# Designing a minibinder for an SMI1 / KNR4 family protein

The target is an SMI1 / KNR4 family (SUKH-1) protein from Bacillales.

Target sequence: MSNFHFLKQYVILPGTEISSDDKHVFYPTGTDEIKSIENEWGEKFPRELKQFYNEIGYGFVCKSIESRFNRIMGPGSVLDFINGEDIYMDDIRLDHYTDENELVFYEVSELSCLVMNLDAEDADGCCPIYYEGDLIANSLGDFLRKMNKNPNYYLKK

Starting binder sequence: SRLYDYLTEEEKREHRAKRREVFNAMMAYARQKVKNMKDKGEAFKIYKNFKLQALFKYEEMDKQ

Modelled complex:
């Protein structure tokens, strides 16, 4: 099982304010939000991603990074992207992310996303993560630890 | 519990429609702002900044 404890400090709790100094911002996943989306989708999220949603939530990784979105998408947005609906209806990225075995879970920028390879989920529920075809992490936990240390680690110099 | 957790299905649909409406309005404003700019590099930077702010707002409204 992955350990997300180092990220709990960035979860926005009721009655708290977002500090401009916070590296990340995560919003807690709503009661039954995951199950509701899985029921609508007809599929299940990878176990590690579901663990992250349950323990932390979703939102913005390294939010102070200029111009990049770095948005880790909530369950509803993941399904909306799969379906090309809601805020993604006319999104140019839809044409580039059409492989049903790759789950778009993270918006890097206007032109790019990260994907998880669903066919390679391991015994611990971890999927490898790809940026534009390149393997950049063996799990969500691995990815987030690397991002926490260096938000540019997988970008080409 | 968050207020959203107590909403009816109709109220949830209205909440989601409002979030989408706000996002689309912010994006429409961004497109209009950059529509006639001659410097296309600067236009793209402005557009991306507006889109980032629209995404922040979209998440914030989800949790209100």
């Amino acid at each position: 099982m992955s350990n997300f404890h180092f990220l709990k400090q960035y979860v926005i709790l009721p009655g708290t304010e977002i500090s401009s100094d916070d590296k990340h911002v995560f919003y807690p996943t709503g009661t039954d939000e995951i199950k509701s989306i899985e029921n609508e989708w007809g599929e299940k999220f990878p176990r590690e991603l579901k663990q992250f949603y349950n323990e932390i939530g979703y939102g913005f990784v390294c939010k102070s990074i200029e111009s990049r979105f770095n948005r880790i998408m909530g369950p509803g947005s993941v399904l909306d992207f799969i379906n090309g609906e809601d805020i993604y209806m006319d999104d140019i990225r839809l044409d580039h992310y059409t492989d049903e075995n790759e789950l778009v879970f993270y918006e890097v920028s206007e032109l790019s996303c990260l994907v998880m390879n669903l066919d390679a989920e391991d015994a611990d529920g971890c999927c490898p993560i790809y940026y534009e075809g390149d393997l950049i992490a063996n799990s969500l936990g691995d990815f987030l630890r690397k991002m926490n240390k260096n938000p540019n680690y997988y970008l080409k110099k | 519990s968050r207020l959203y957790d107590y909403l009816t299905e109709e109220e949830k649909r209205e909440h989601r429609a409002k979030r989408r409406e706000v996002f689309n309005a912010m994006m429409a404003y961004a497109r209009q702002k950059v529509k006639n700019m001659k410097d296309k590099g600067e236009a793209f930077k402005i557009y991306k900044n507006f889109k980032l702010q629209a995404l922040f707002k979209y998440e914030e409204m989800d949790k209100q």

Every structure here is predicted, and every binding outcome is computed from those structures rather than measured.

## Helices 2 and 3 against the target

Q: Taking the starting binder as the parent sequence, what is your best estimate of how L55Y with E60V affects binding?

A: It weakens binding greatly, by this estimate, and the parent sequence stays. In the binder's helix 3, L55 rests against target F60, F69 and R71, while E60 only grazes target I18 and Y27. The mutant cannot be placed reliably on the target, so its contacts are unknown and neither edit can be blamed alone.

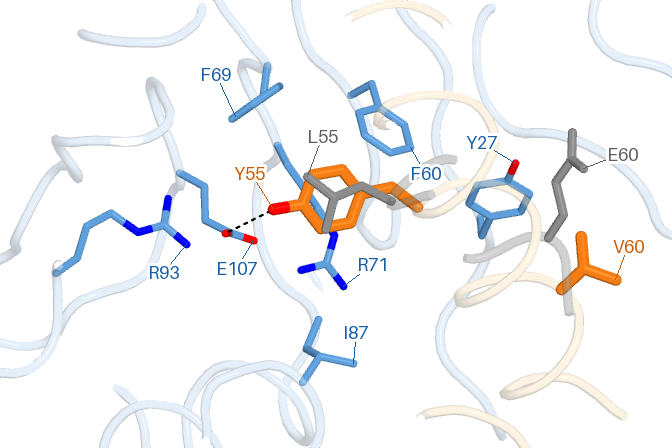
L55Y and E60V near target Y27, F60, F69 and R71, with old side chains in gray, new ones in orange and target residues in blue. Each close-up shows one of several predicted models, with close polar atoms joined by dashes; a bond that most other predictions lack is treated as absent in the text.

Q: Does E60L alone improve binding to the target?

A: No, it is predicted to be roughly neutral, and it is not kept. The glutamate skims target I18 and Y27, and the leucine skims only Y27. Binder K51 also stops packing against target E110. Position 60 seems too peripheral for a hydrophobic side chain to gain much.

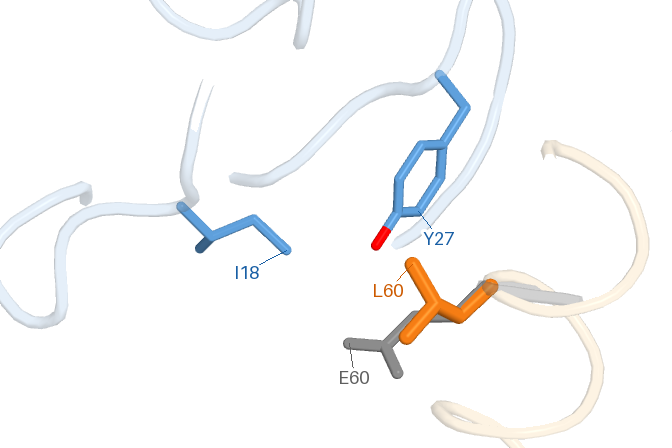
E60L beside target I18 and Y27.

Q: Does R16K, in helix 2, improve complementarity at the interface?

A: Yes, modelled binding improves, and this mutant becomes the parent sequence. Lysine keeps the arginine's salt bridge to target D80 and also lies against target D86. The slimmer cation may fit this acidic patch better, although helix 3 gives up some contacts, including a hydrogen bond from binder K63 to the backbone of target P28.

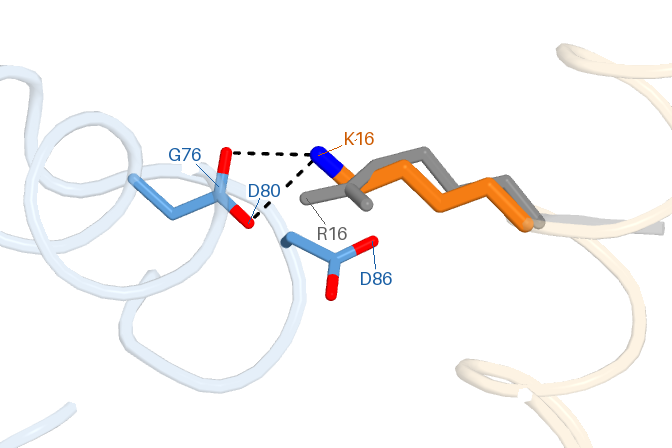
R16K with target G76, D80 and D86.

Q: Is binding lower or higher after L55V and E59G?

A: Far lower, in the prediction, so both edits are dropped. In the parent sequence, L55 meets target F60, F69 and R71, and E59 lies against target Y27, Y58 and F60 while forming a salt bridge with R71. The mutant has no dependable bound structure. Valine shortens one side chain and glycine removes the other, which plausibly costs both packing and charge pairing.

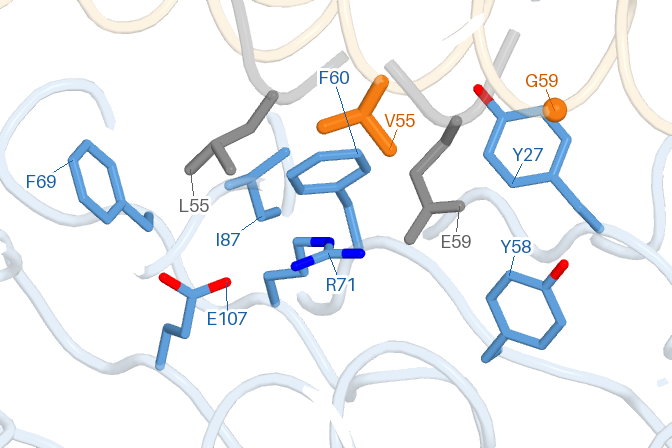
L55V and E59G among target Y27, Y58, F60, F69 and R71.

Q: Would you estimate that R2S, K51V and L52Y together strengthen, weaken or preserve binding?

A: They weaken it sharply, by this estimate, and are not kept. Position 2, in helix 1, has no consistent target contact before or after. V51 still touches target F69 but loses the lysine's salt bridges to target D91 and E110. Y52 keeps the leucine's contacts with target F60 and F69 and adds target K63. The lost salt bridges are a plausible cause, though not an isolated one, and polar contacts gained by the binder's own K63 do not compensate.

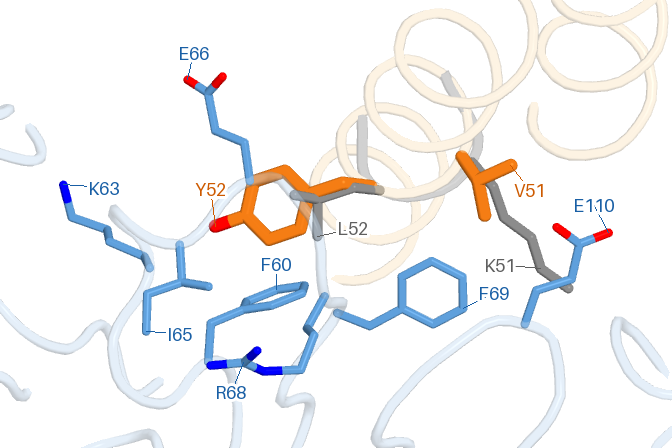
L52Y and K51V with target F60, K63, F69 and E110.

Q: Does F44Y with E59H improve binding?

A: No, the pair makes predicted binding worse, and the parent sequence stands. Either ring at binder position 44 leans on target E110. H59 stays against target Y27, Y58 and F60, but meets target R71 through packing and a hydrogen bond instead of a salt bridge. Losing the negative charge beside that arginine may be the cost, though F44Y could contribute.

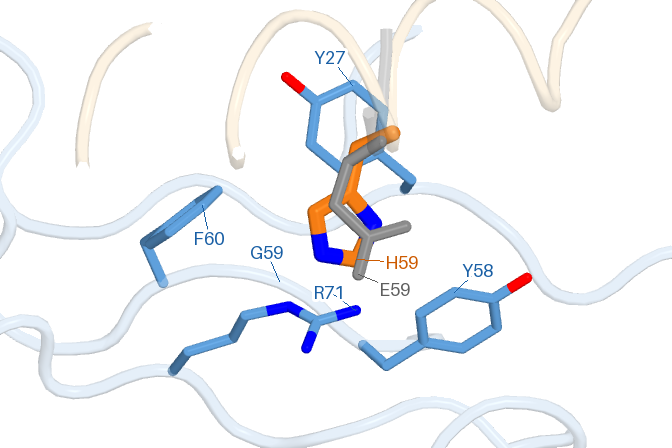
E59H among target Y27, Y58, F60 and R71.

Q: Does K16Y make the binder more complementary to the target?

A: No, computed binding worsens, so lysine stays. K16 pairs with target D80 and touches D86, whereas tyrosine finds no lasting contact. Since arginine and lysine both make the salt bridge, this site appears to favor a positive charge.

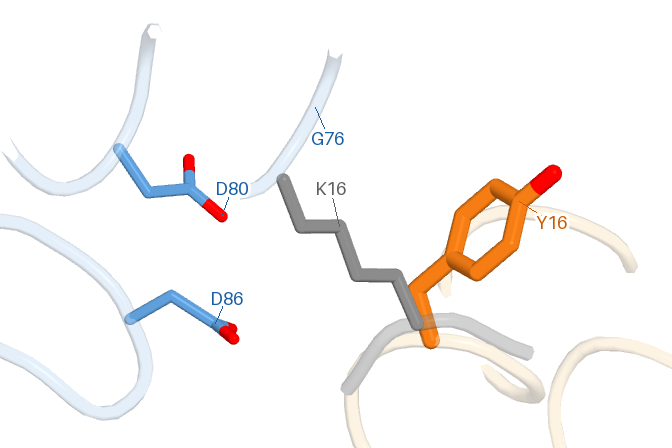
K16Y near target G76, D80 and D86.

## Around target F60, F69 and I87

Q: Is binding lower or higher with F23K and F56Y?

A: Much lower, as modelled, and neither edit is carried forward. Binder F23, in helix 2, covers target I87, and F56, in helix 3, meets target I18 and F60. No trustworthy placement emerges for the mutant. Putting a charge against an isoleucine could be costly, but that cannot be separated from the added hydroxyl at position 56.

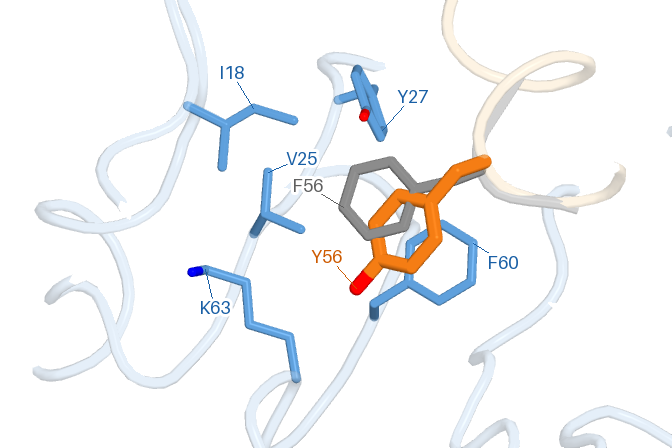
F56Y with target I18, V25, Y27, F60 and K63.

Q: What is your best estimate of the effect of L52K with L55F?

A: Binding is preserved, by this estimate, and the parent sequence is unchanged. K52 gives up the leucine's contact with target F60, keeps F69, and hydrogen-bonds to the backbone of target K63, I65 and R68. F55 retains target F60, F69 and R71 and extends to I87 and E107. Meanwhile, binder K51 loses its salt bridge to target D91. Gains and losses may cancel, and in this pairing position 55 has room for a ring.

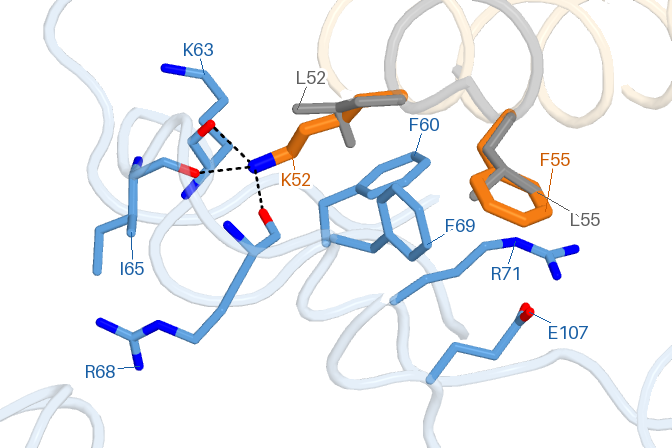
L55F and L52K with target F60, K63, I65, R68, F69, R71 and E107.

Q: Does Y58H in the binder improve binding?

A: No, it makes predicted binding far worse, and tyrosine is retained. Binder Y58 lies against target I87 and hydrogen-bonds to target D86. Histidine keeps the packing but loses the bond, probably because it cannot reach as far as the tyrosine hydroxyl. Binder K63 gains polar contacts with target P28, E33 and Y58, without rescuing the mutant.

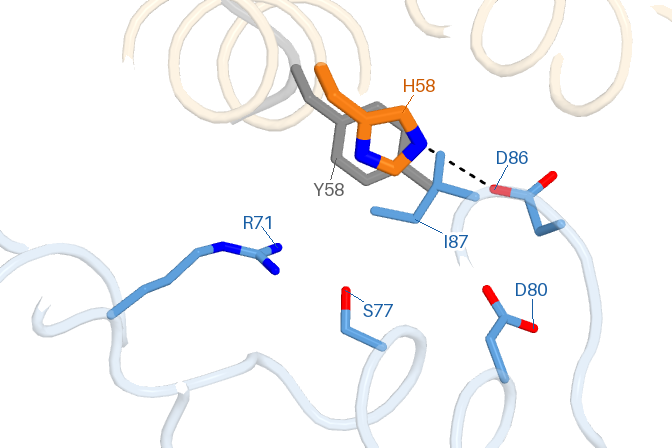
Binder Y58H near target R71, D80, D86 and I87.

Q: Do K48S and E59D improve complementarity along helix 3?

A: Yes, binding is predicted to improve, and both edits enter the parent sequence. K48 touches target E110, while the smaller serine touches target S67 instead. D59 keeps the glutamate's contacts with target Y27, Y58 and F60 and its salt bridge to R71. A shorter acid may hold that arrangement with less flexibility, but the contacts do not reveal which edit is responsible.

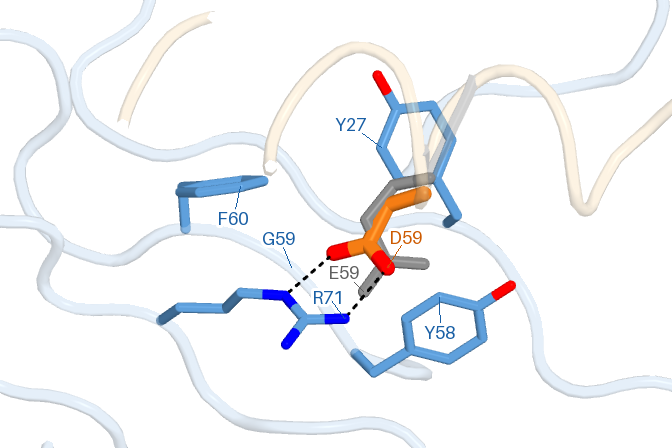
E59D among target Y27, Y58, F60 and R71.

Q: Is binding lower or higher after F56Q?

A: Neither; the prediction is essentially the same, and the parent sequence stays. Glutamine keeps the contact with target F60 but loses I18, while binder E60 settles against target Y27. An aromatic ring seems dispensable at position 56.

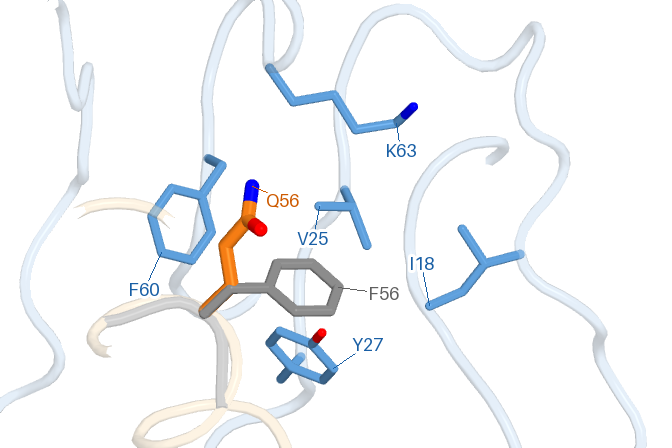
F56Q beside target I18, V25, Y27 and F60.

## The binder's termini and nearby residues

Q: Would you expect D62H to strengthen, weaken or preserve binding?

A: It preserves binding, by this estimate, and is not adopted. Near the end of helix 3, D62 hydrogen-bonds to target Y58 but sits close to another negative charge, target E33. Histidine keeps the bond and removes that pairing of like charges, while binder D59 loses its packing against target Y58. Any electrostatic relief appears small or offset.

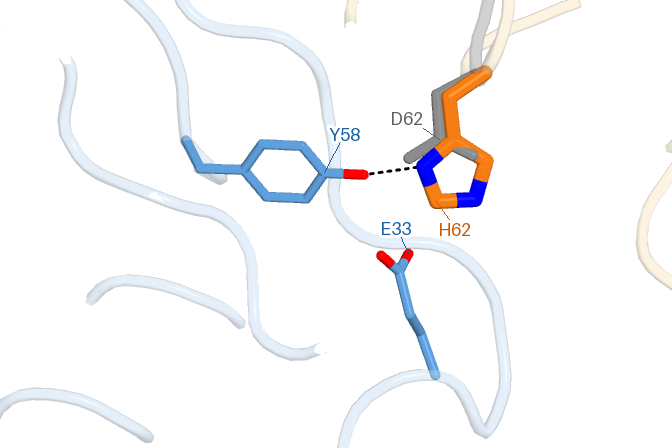
D62H with target E33 and Y58.

Q: Does F56I with D62M improve binding?

A: No, the computed effect is roughly neutral, so the parent sequence remains. I56 touches target F60 but no longer I18. M62 loses the hydrogen bond to target Y58 and only brushes that residue and E33. Elsewhere, binder E60 gains contact with target Y27, and binder K63 with target I12. Both edited positions appear tolerant.

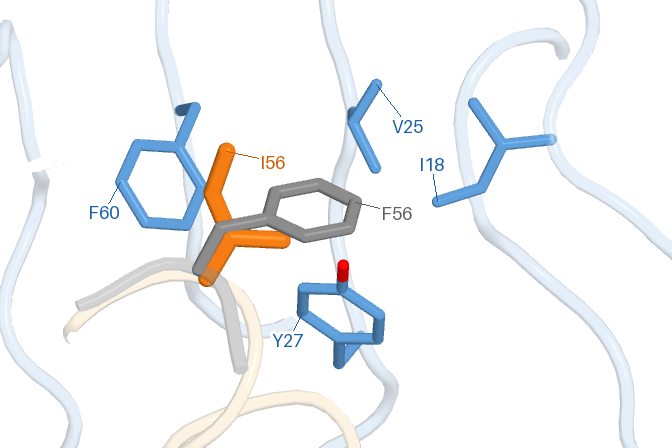
F56I beside target I18, V25, Y27 and F60.

Q: Do R2L, F56Q and K63M together improve the fit to the target?

A: Yes, modelled binding improves, making this the parent sequence. Where R2 has no stable contact, L2 nestles against target P14 and P28 and forms a backbone hydrogen bond with P28. M63 keeps the lysine's contact with target Y27 and adds I12 and P28. The backbone of binder S1 also gains hydrogen bonds to target G30, E33 and Y58. Q56 again keeps only target F60. Because F56Q is neutral alone, the gain probably comes from one or both of the nonpolar side chains covering this proline-containing patch.

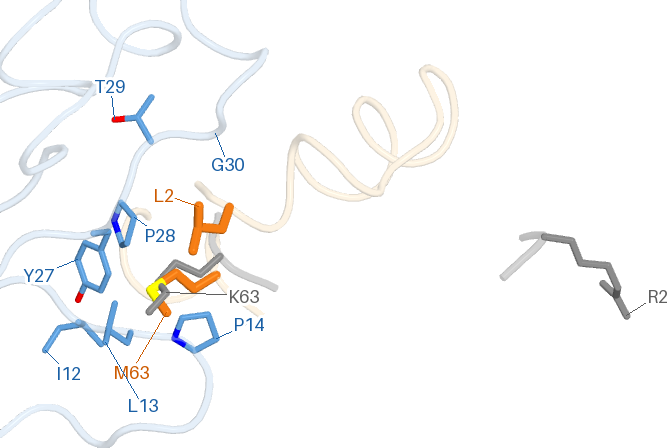
K63M and R2L with target I12, P14, Y27, P28 and G30.

Q: Is binding lower or higher after S1F and M63W?

A: Lower, by prediction, and both edits are set aside. F1 loses the serine's backbone hydrogen bonds and merely grazes target P14. W63 keeps target I12 and Y27 and reaches L13 and P14, but leaves P28. Binder L2 loses its contact with target P14 and its backbone bond to P28, and binder Y4 parts from target D32. One or both bulky rings may displace the binder's N-terminus.

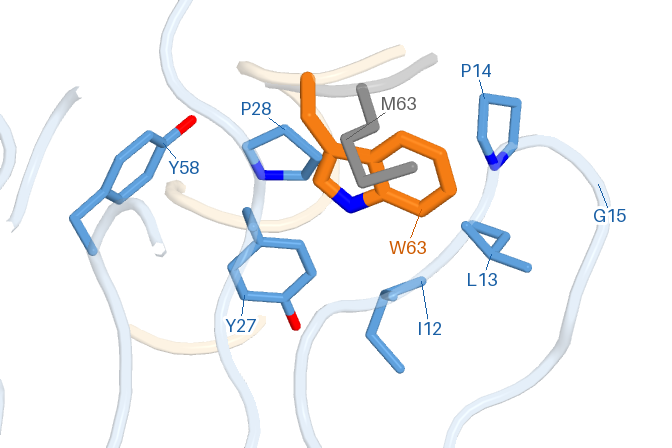
M63W among target I12, L13, P14, Y27 and P28.

## The whole interface

The best design in this series carries R2L, R16K, K48S, F56Q, E59D and K63M. Its predicted binding is far better than that of the starting binder, and its interface is modelled with confidence.

Final binder sequence: SLLYDYLTEEEKREHKAKRREVFNAMMAYARQKVKNMKDKGEAFKIYSNFKLQALQKYDEMDMQ

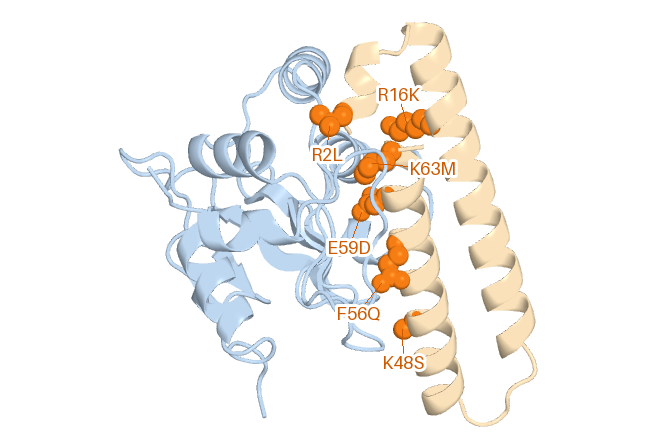
The whole final complex, with the target in pale blue, the binder in pale orange and side chains that differ from the start as orange spheres.

The predictions favor a helix 3 that lays hydrophobic side chains, here L52 and L55, across target F60 and F69, although K52 with F55 does about as well. Around this core they favor matched charges: an acid at binder position 59 for target R71, lysine at 51 for target D91 and E110, and a cation at 16, preferably lysine, for target D80. Binder Y58 and R20 engage target D86, while Y58 and F23 cover target I87.

At the binder's termini, the favored combination is serine at 1 with moderately sized nonpolar residues at 2 and 63, facing target I12, P14, Y27 and P28. Binder positions 56, 60 and 62 allow more freedom.

The predictions argue most directly against histidine at binder position 58 and tyrosine at 16. With less certainty, because these edits come in combinations, they also argue against removing the charge at 51 or 59, placing valine or tyrosine at 55, pairing lysine at 23 with tyrosine at 56, and putting large aromatic rings at both 1 and 63.